Design review of an antibody Fv against a RelE/StbE family toxin

The target was a type II toxin-antitoxin system mRNA interferase toxin of the RelE/StbE family, from Candidatus Vogelbacteria.

Target sequence: MSAWTIEFEESAEEELRNLSGMINDRIVEKLHWLEENFDSITPLPLHAQWSGFYKLRIGDWRVIYDISWDDCLLTIVLIGHRTKIYKRR

Starting Fv, numbered sequentially along each chain: VH: QVHLVQSGSELKKPGASVKVSCKASGYTDVIRPIKWVRQAPGQGLEWMGWIPVGTGEPAYAQGFTGRFVFSLDTSVDTAFLEISSLKTEDTGIYYCATVPIKKSPIFPRRNKRKRVWGRGTLVTVSS VL: QSVLTQPPSASGTPGQSVNISCSGSSSGKFLRRVYWYQQLPGTAPKLLIYRNNRRPSGVPDRFSGSKSDTSASLAISGLRSEDEADYYCATELNNGKARLFGGGTKLTVL

In silico complex, binder last:
Amino acid sequence: MSAWTIEFEESAEEELRNLSGMINDRIVEKLHWLEENFDSITPLPLHAQWSGFYKLRIGDWRVIYDISWDDCLLTIVLIGHRTKIYKRR
Amino acid sequence: QVHLVQSGSELKKPGASVKVSCKASGYTDVIRPIKWVRQAPGQGLEWMGWIPVGTGEPAYAQGFTGRFVFSLDTSVDTAFLEISSLKTEDTGIYYCATVPIKKSPIFPRRNKRKRVWGRGTLVTVSS
Amino acid sequence: QSVLTQPPSASGTPGQSVNISCSGSSSGKFLRRVYWYQQLPGTAPKLLIYRNNRRPSGVPDRFSGSKSDTSASLAISGLRSEDEADYYCATELNNGKARLFGGGTKLTVL
Repeated sequence: MSAWTIEFEESAEEELRNLSGMINDRIVEKLHWLEENFDSITPLPLHAQWSGFYKLRIGDWRVIYDISWDDCLLTIVLIGHRTKIYKRR
Repeated sequence: QVHLVQSGSELKKPGASVKVSCKASGYTDVIRPIKWVRQAPGQGLEWMGWIPVGTGEPAYAQGFTGRFVFSLDTSVDTAFLEISSLKTEDTGIYYCATVPIKKSPIFPRRNKRKRVWGRGTLVTVSS
Repeated sequence: QSVLTQPPSASGTPGQSVNISCSGSSSGKFLRRVYWYQQLPGTAPKLLIYRNNRRPSGVPDRFSGSKSDTSASLAISGLRSEDEADYYCATELNNGKARLFGGGTKLTVL
């Protein structure tokens, strides 16, 4: 069992709850995959104003997260459509 | 409830070695990385580094890459800090810390973090 | 080792609000994810705030945190005598692989 654990920022919790059932289900599946497989993947970094954060792709949707290596924690920061998500913050 | 139980205080002479233990107890599925923090008398907190669970190597802060060794024995859920060639400036309280989280299969998870610290081990190095 | 800059002391009277600042500017550090710890005399530190502004279970909402790119602040409203303690900020470094503490602030409640 992977020691990696996903937690959510409060805004990302709300964003996930507000998604339609189909998109919600796909994102939840991908989050489980990320948690179970993080030791064997290469995180996809973001740049510029999002430097230090990473992305997960689910179709046209994105999950932005950060990594606390010394705690084995993945924190979900934002969830949104690729055309809108990078304009936040 | 996860607790970190640290070994008792130590009085040592310069040049000796010391090994401080930090045992995790309570209900956990997987022991998480253990962090080490030093506090010299009357001074602030100083981050020393951490040791992962599993296959990673310990990571040490600048200034702790020589005489300081972290290790972990997962068979007894115990982390260790060994300091060799002790110097008087090594005198201080050594804390271990971790972040226990119970996994839930349901997202989003509503867990609030708890950070657990040991009570500290006083190491006194004097001639 | 560099440290985040905190005022060495702060004070207030019961019922007052106080802010304790934490800065990375003098060490050239942007703050990433900021933590605050309370340390009562003779005890281990206790986490008050994690990831800038989150409170762990059992920490009352009169403790709050905020952060900008190079600075952070711990606010304590409704100050009580039991809040008299040392307070330390910390930031994550190296993409979450390291941490850096502030020098600490001694809070006196008059």

All structures and binding changes described here were predicted computationally, and none was measured.

Light-chain R54K, in CDR-L2, left predicted affinity about the same. The arginine had hydrogen-bonded to the backbone of target F8, whereas the lysine only grazed target E10. That bond appeared dispensable, and the starting design remained the running best.

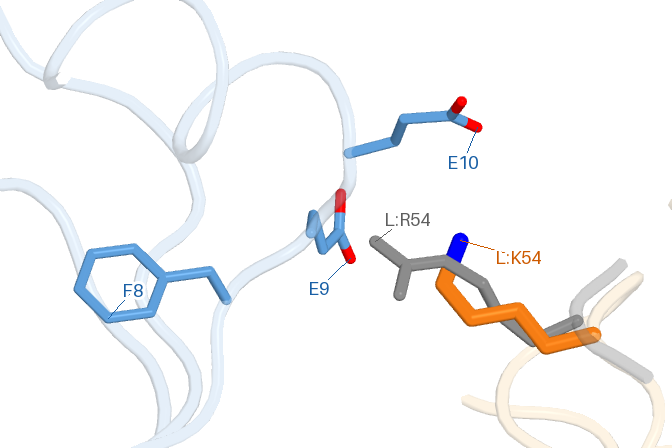
Light-chain R54K near target F8, E9 and E10, with the old side chain gray, the new one orange and target residues blue. Here and below, any dashes link polar atoms that lie close in one sampled model; only those that persist from model to model count as bonds in the text.

Heavy-chain K35R in CDR-H1, with F107G and R113D in CDR-H3, decreased predicted affinity. R35 preserved the lysine's contacts with target D70 and D71. Glycine largely vacated the phenylalanine's site among target I6, F8, V28, L31 and H32, although heavy-chain I106 partly filled in. D113 faced target E7 and D71 with like charge where arginine had formed salt bridges. Both lost packing and repulsion were plausible causes.

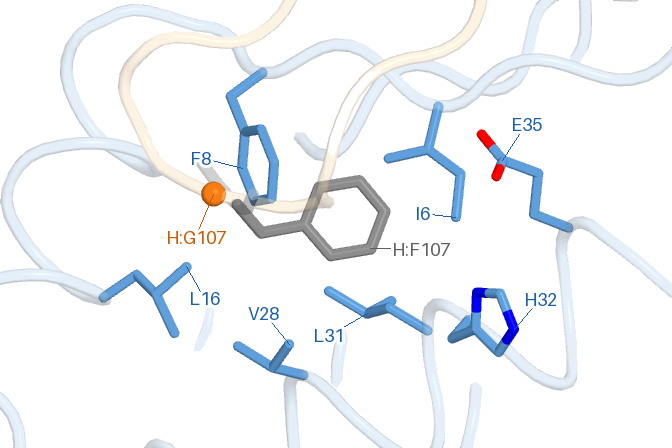
Heavy-chain F107G with target I6, F8, V28, L31 and H32.

A mutant combining heavy-chain R32E (CDR-H1) with light-chain R51Q (CDR-L2) and E92D (CDR-L3) was a poorer predicted binder. E32 lost the hydrogen bonds to target A3, T5 and C72. Q51 exchanged salt bridges with target E7 and E9 for hydrogen bonds to S68 and T75, while D92 left target S68 and lay near D70. Each substitution removed positive charge or brought an acid toward an acidic surface, which may have hurt.

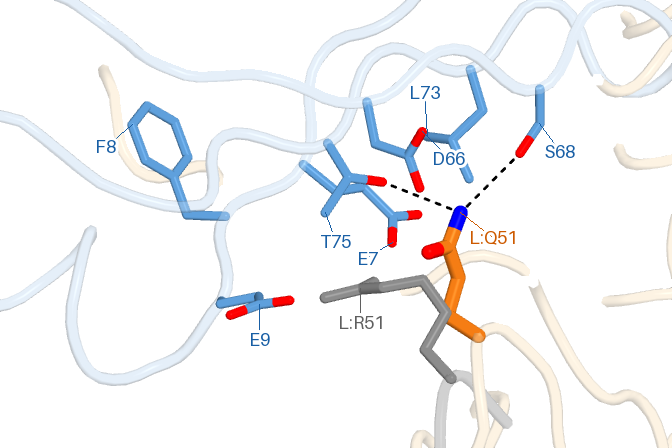
Light-chain R51Q with target E7, E9, S68 and T75.

Predicted affinity increased with heavy-chain R32K, V99F and F107L. In CDR-H1, K32 retained the arginine's hydrogen bonds, added one to the backbone of target D71 and rested against T5. In CDR-H3, F99 extended the valine's contact with target D71 to L73, and L107 covered less than phenylalanine had, keeping target F8 and H32. Heavy-chain K103 also gained a salt bridge to target E36. No single substitution could be credited, and all three entered the running best.

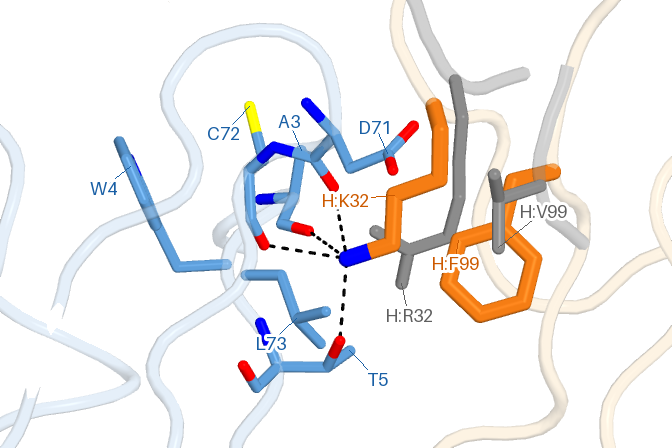
Heavy-chain R32K and V99F with target A3, T5, D71, C72 and L73.

Light-chain R32T, in CDR-L1, was predicted to be damaging. In the running best, the arginine formed a salt bridge with target D66 and a hydrogen bond to the G52 backbone. Threonine made no stable contact, probably because it was too short to reach.

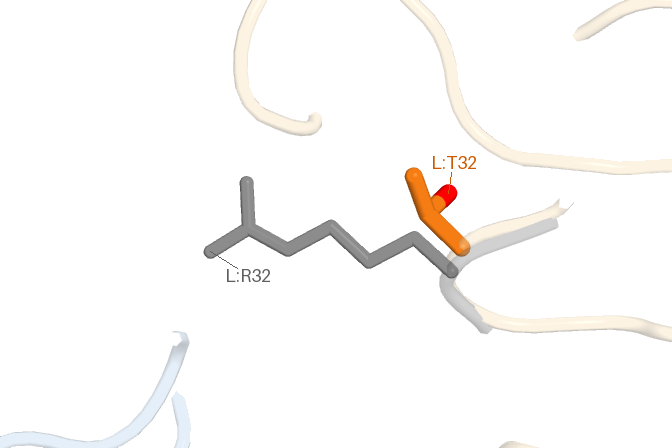
Light-chain R32T, with the old binder overlaid on the new pose and no target residue near enough to draw.

Together, heavy-chain V30N and K32R in CDR-H1 and R113L in CDR-H3 were predicted to destabilize the complex. N30 gave up the valine's contact with target A3 and only brushed M1. R32 kept backbone hydrogen bonds to target A3 and D71 but lost T5 and C72, and L113 could not replace the salt bridge to target E7. The cost could not be apportioned among them.

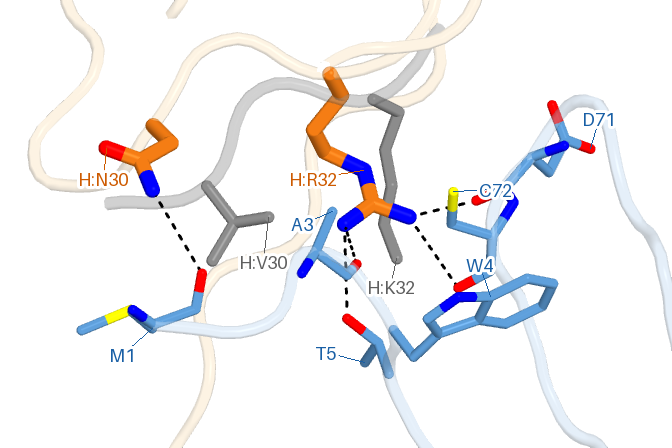
Heavy-chain K32R and V30N with target M1, A3, T5, D71 and C72.

Heavy-chain P33T (CDR-H1), combined with light-chain G96A and R99N (CDR-L3), sharply decreased predicted affinity. T33 gained a hydrogen bond to the backbone of target D70 but lost the proline's contact with C72. A96 lacked the glycine's backbone bond to target D70, and N99 offered only a hydrogen bond to D70 in place of salt bridges to D70 and D71. All three altered the grip on one acidic loop, suggesting that it mattered greatly.

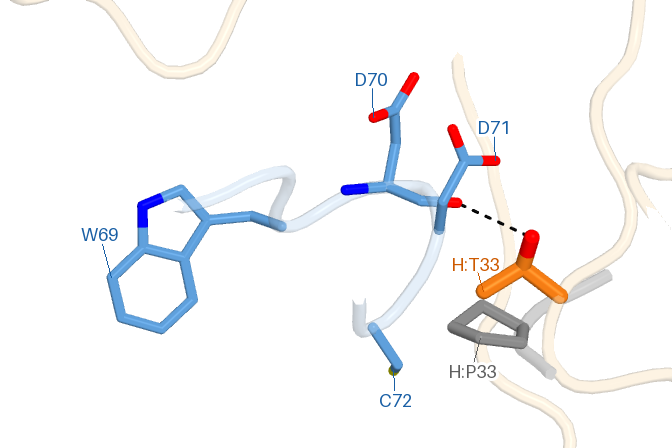
Heavy-chain P33T with target D70, D71 and C72.

Heavy-chain K103H and R113D (CDR-H3) with light-chain R51W (CDR-L2) gave a much poorer predicted binder. H103 lost the lysine's hold on target S2, W4, T5, E35 and E36. Both arginines had formed salt bridges with target E7; now D113 made no lasting contact and W51 lay against target T75. Stripping so much positive charge from an acidic face was the likely cause.

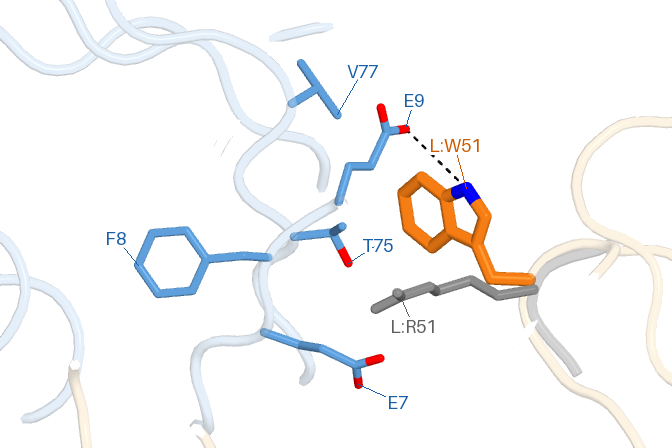
Light-chain R51W with target E7, E9 and T75.

On its own, heavy-chain K103D decreased predicted affinity. The lysine had hydrogen-bonded to the backbone of target S2 and W4, lain along T5 and E35, and paired with E36. Aspartate, like histidine, kept none of this, suggesting that the site needed a long, positively charged hydrogen-bond donor.

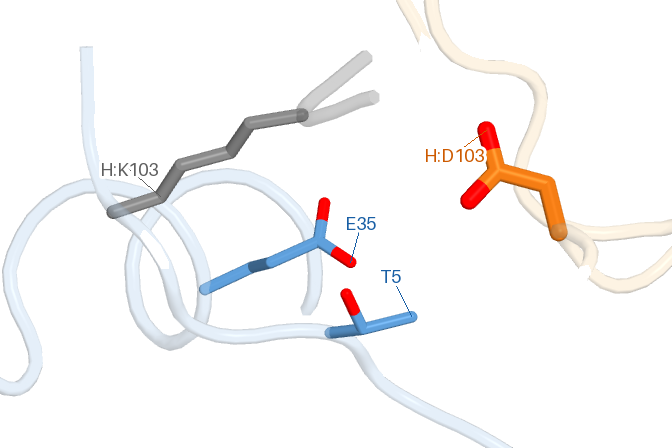
Heavy-chain K103D with target T5 and E35, the old binder overlaid on the new pose.

Light-chain R54D was predicted to be advantageous. In the running best, this CDR-L2 arginine only skimmed target E9 and E10, and the aspartate made no steady contact. Nearby, light-chain Y50 gained a hydrogen bond to target E7 and light-chain R51 one to target S68, while some heavy-chain contacts lapsed. The position's own contacts did not explain the gain, which may have been indirect. R54D joined the running best.

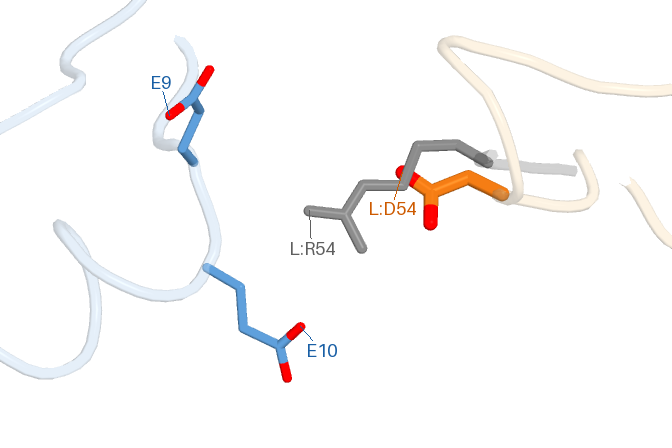
Light-chain R54D with target E9 and E10.

Heavy-chain P52Q, in CDR-H2, was predicted to be tolerated. Proline had no stable target contact, and glutamine came only just within reach of target W4 and C72, apparently too little to matter. It was not carried forward.

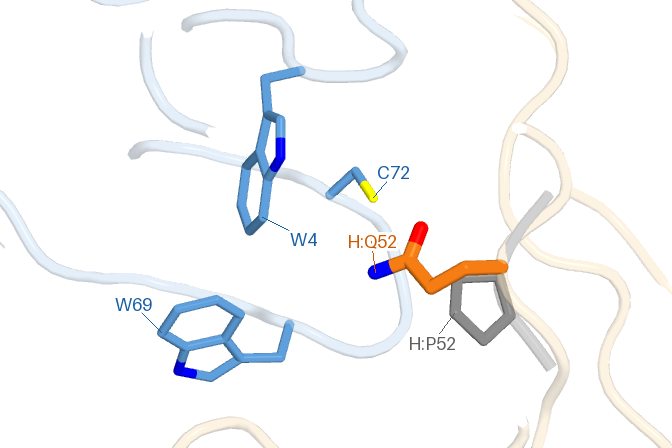
Heavy-chain P52Q with target W4, W69 and C72.

Heavy-chain P33S, in CDR-H1, was predicted to destabilize the complex. Serine traded the proline's packing against target D70, D71 and C72 for a hydrogen bond to the D70 backbone. As in the P33T mutant, heavy-chain V30 lost target A3, and heavy-chain K32 lost its bonds to target A3 and T5. The rigid proline probably helped position these neighbors.

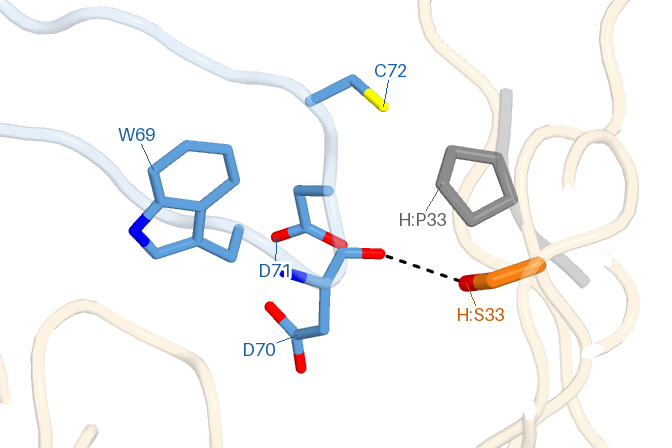
Heavy-chain P33S with target D70, D71 and C72.

Predicted affinity was essentially unchanged by light-chain N94K, in CDR-L3. Neither residue engaged the target consistently, so the extra positive charge found no partner. The running best kept asparagine.

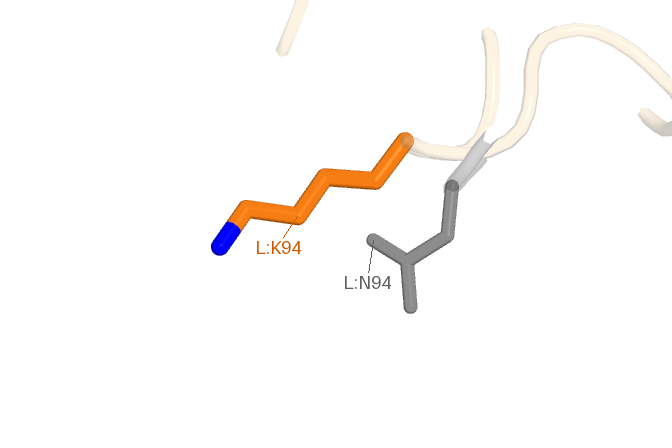
Light-chain N94K, with no target residue close enough to draw.

Heavy-chain F99K, in CDR-H3, made a poorer predicted binder. Phenylalanine had rested against target D71, as valine had before it. Lysine instead formed a salt bridge with target E7, and light-chain Y50 lost its contacts with that glutamate. The new ion pair apparently did not repay the lost packing.

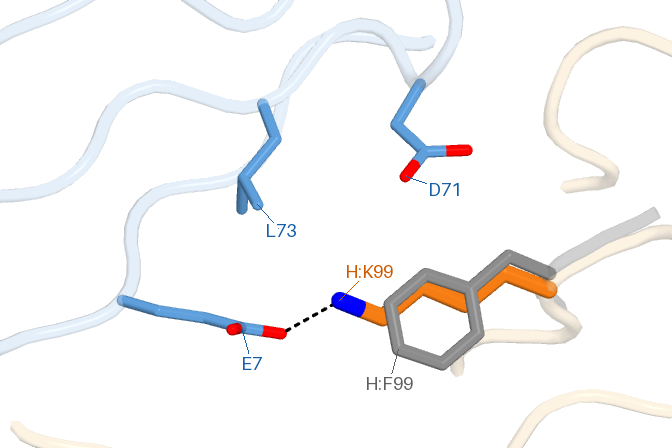
Heavy-chain F99K with target E7, D71 and L73.

Light-chain R32Y, in CDR-L1, had little effect on predicted affinity. Tyrosine replaced the salt bridge to target D66 with a hydrogen bond. Taken with R32T, this suggested that reaching D66 with a donor mattered more than charge. Arginine stayed in the running best.

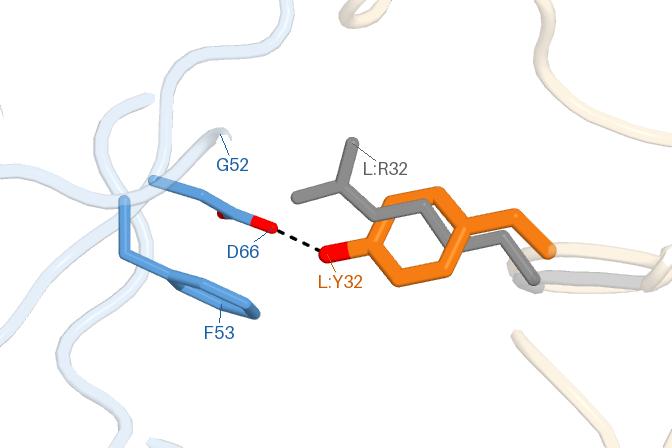
Light-chain R32Y with target G52, F53 and D66.

Predicted affinity decreased with heavy-chain L107S, in CDR-H3. In the running best, leucine sat against target F8, L31 and H32, and the small, polar serine lost these contacts. Heavy-chain P105 and R109 also let go of target H32 and E35, respectively. Heavy-chain I106 moved in, as in the F107G mutant, but seemingly could not replace a bulky hydrophobic residue at 107.

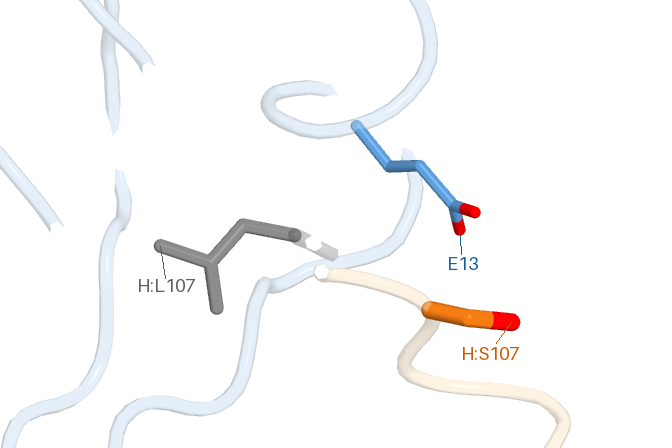
Heavy-chain L107S with target E13, the old binder overlaid on the new pose.

Light-chain R99G, in CDR-L3, was predicted to be damaging. Glycine removed the salt bridges to target D70 and D71, and light-chain E92 now lay close to the like charge of D70. Consistent with the R99N mutant, this acidic loop appeared to need a positive partner here.

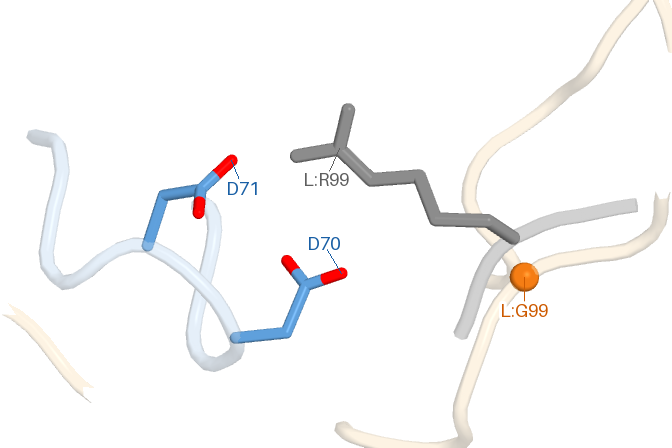
Light-chain R99G with target D70 and D71.

The best design overall carried heavy-chain R32K, V99F and F107L and light-chain R54D. It was a far better predicted binder than the starting design, and its interface was modelled with confidence.

Final sequence: VH: QVHLVQSGSELKKPGASVKVSCKASGYTDVIKPIKWVRQAPGQGLEWMGWIPVGTGEPAYAQGFTGRFVFSLDTSVDTAFLEISSLKTEDTGIYYCATFPIKKSPILPRRNKRKRVWGRGTLVTVSS VL: QSVLTQPPSASGTPGQSVNISCSGSSSGKFLRRVYWYQQLPGTAPKLLIYRNNDRPSGVPDRFSGSKSDTSASLAISGLRSEDEADYYCATELNNGKARLFGGGTKLTVL

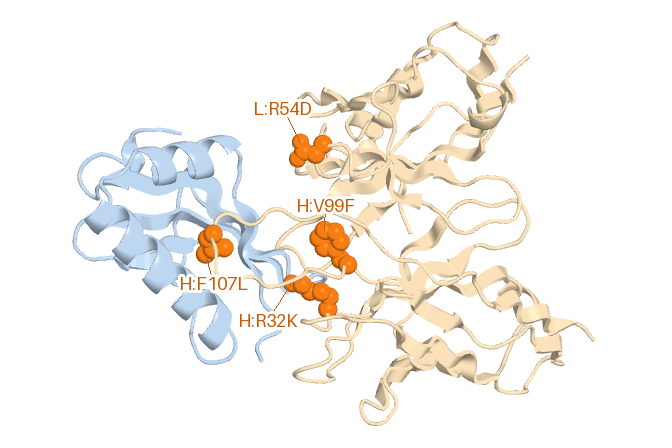
The final complex, with the target pale blue, the binder pale orange and side chains that differ from the start as orange spheres.

Overall, the predictions favored a close grip on the target's D70 and D71 loop, with positive charge at light-chain 99, proline at heavy-chain 33 and a hydrophobic residue at heavy-chain 99. They also favored lysine at heavy-chain 103 for the target's N-terminal backbone and E36, a bulky hydrophobe at heavy-chain 107 for target F8, L31 and H32, and a long hydrogen-bond donor at light-chain 32 for target D66. Support for lysine at heavy-chain 32, glycine at light-chain 96 and arginine at light-chain 51 and heavy-chain 113 was weaker, since these changed only in combinations.

The predictions disfavored shortening these anchors, replacing basic residues that paired with the target's acids with acidic ones, and trading close packing for an isolated polar bond. Positive charge was not favored everywhere: lysine added nothing at light-chain 94 and was damaging at heavy-chain 99, while aspartate was preferred at the peripheral light-chain 54.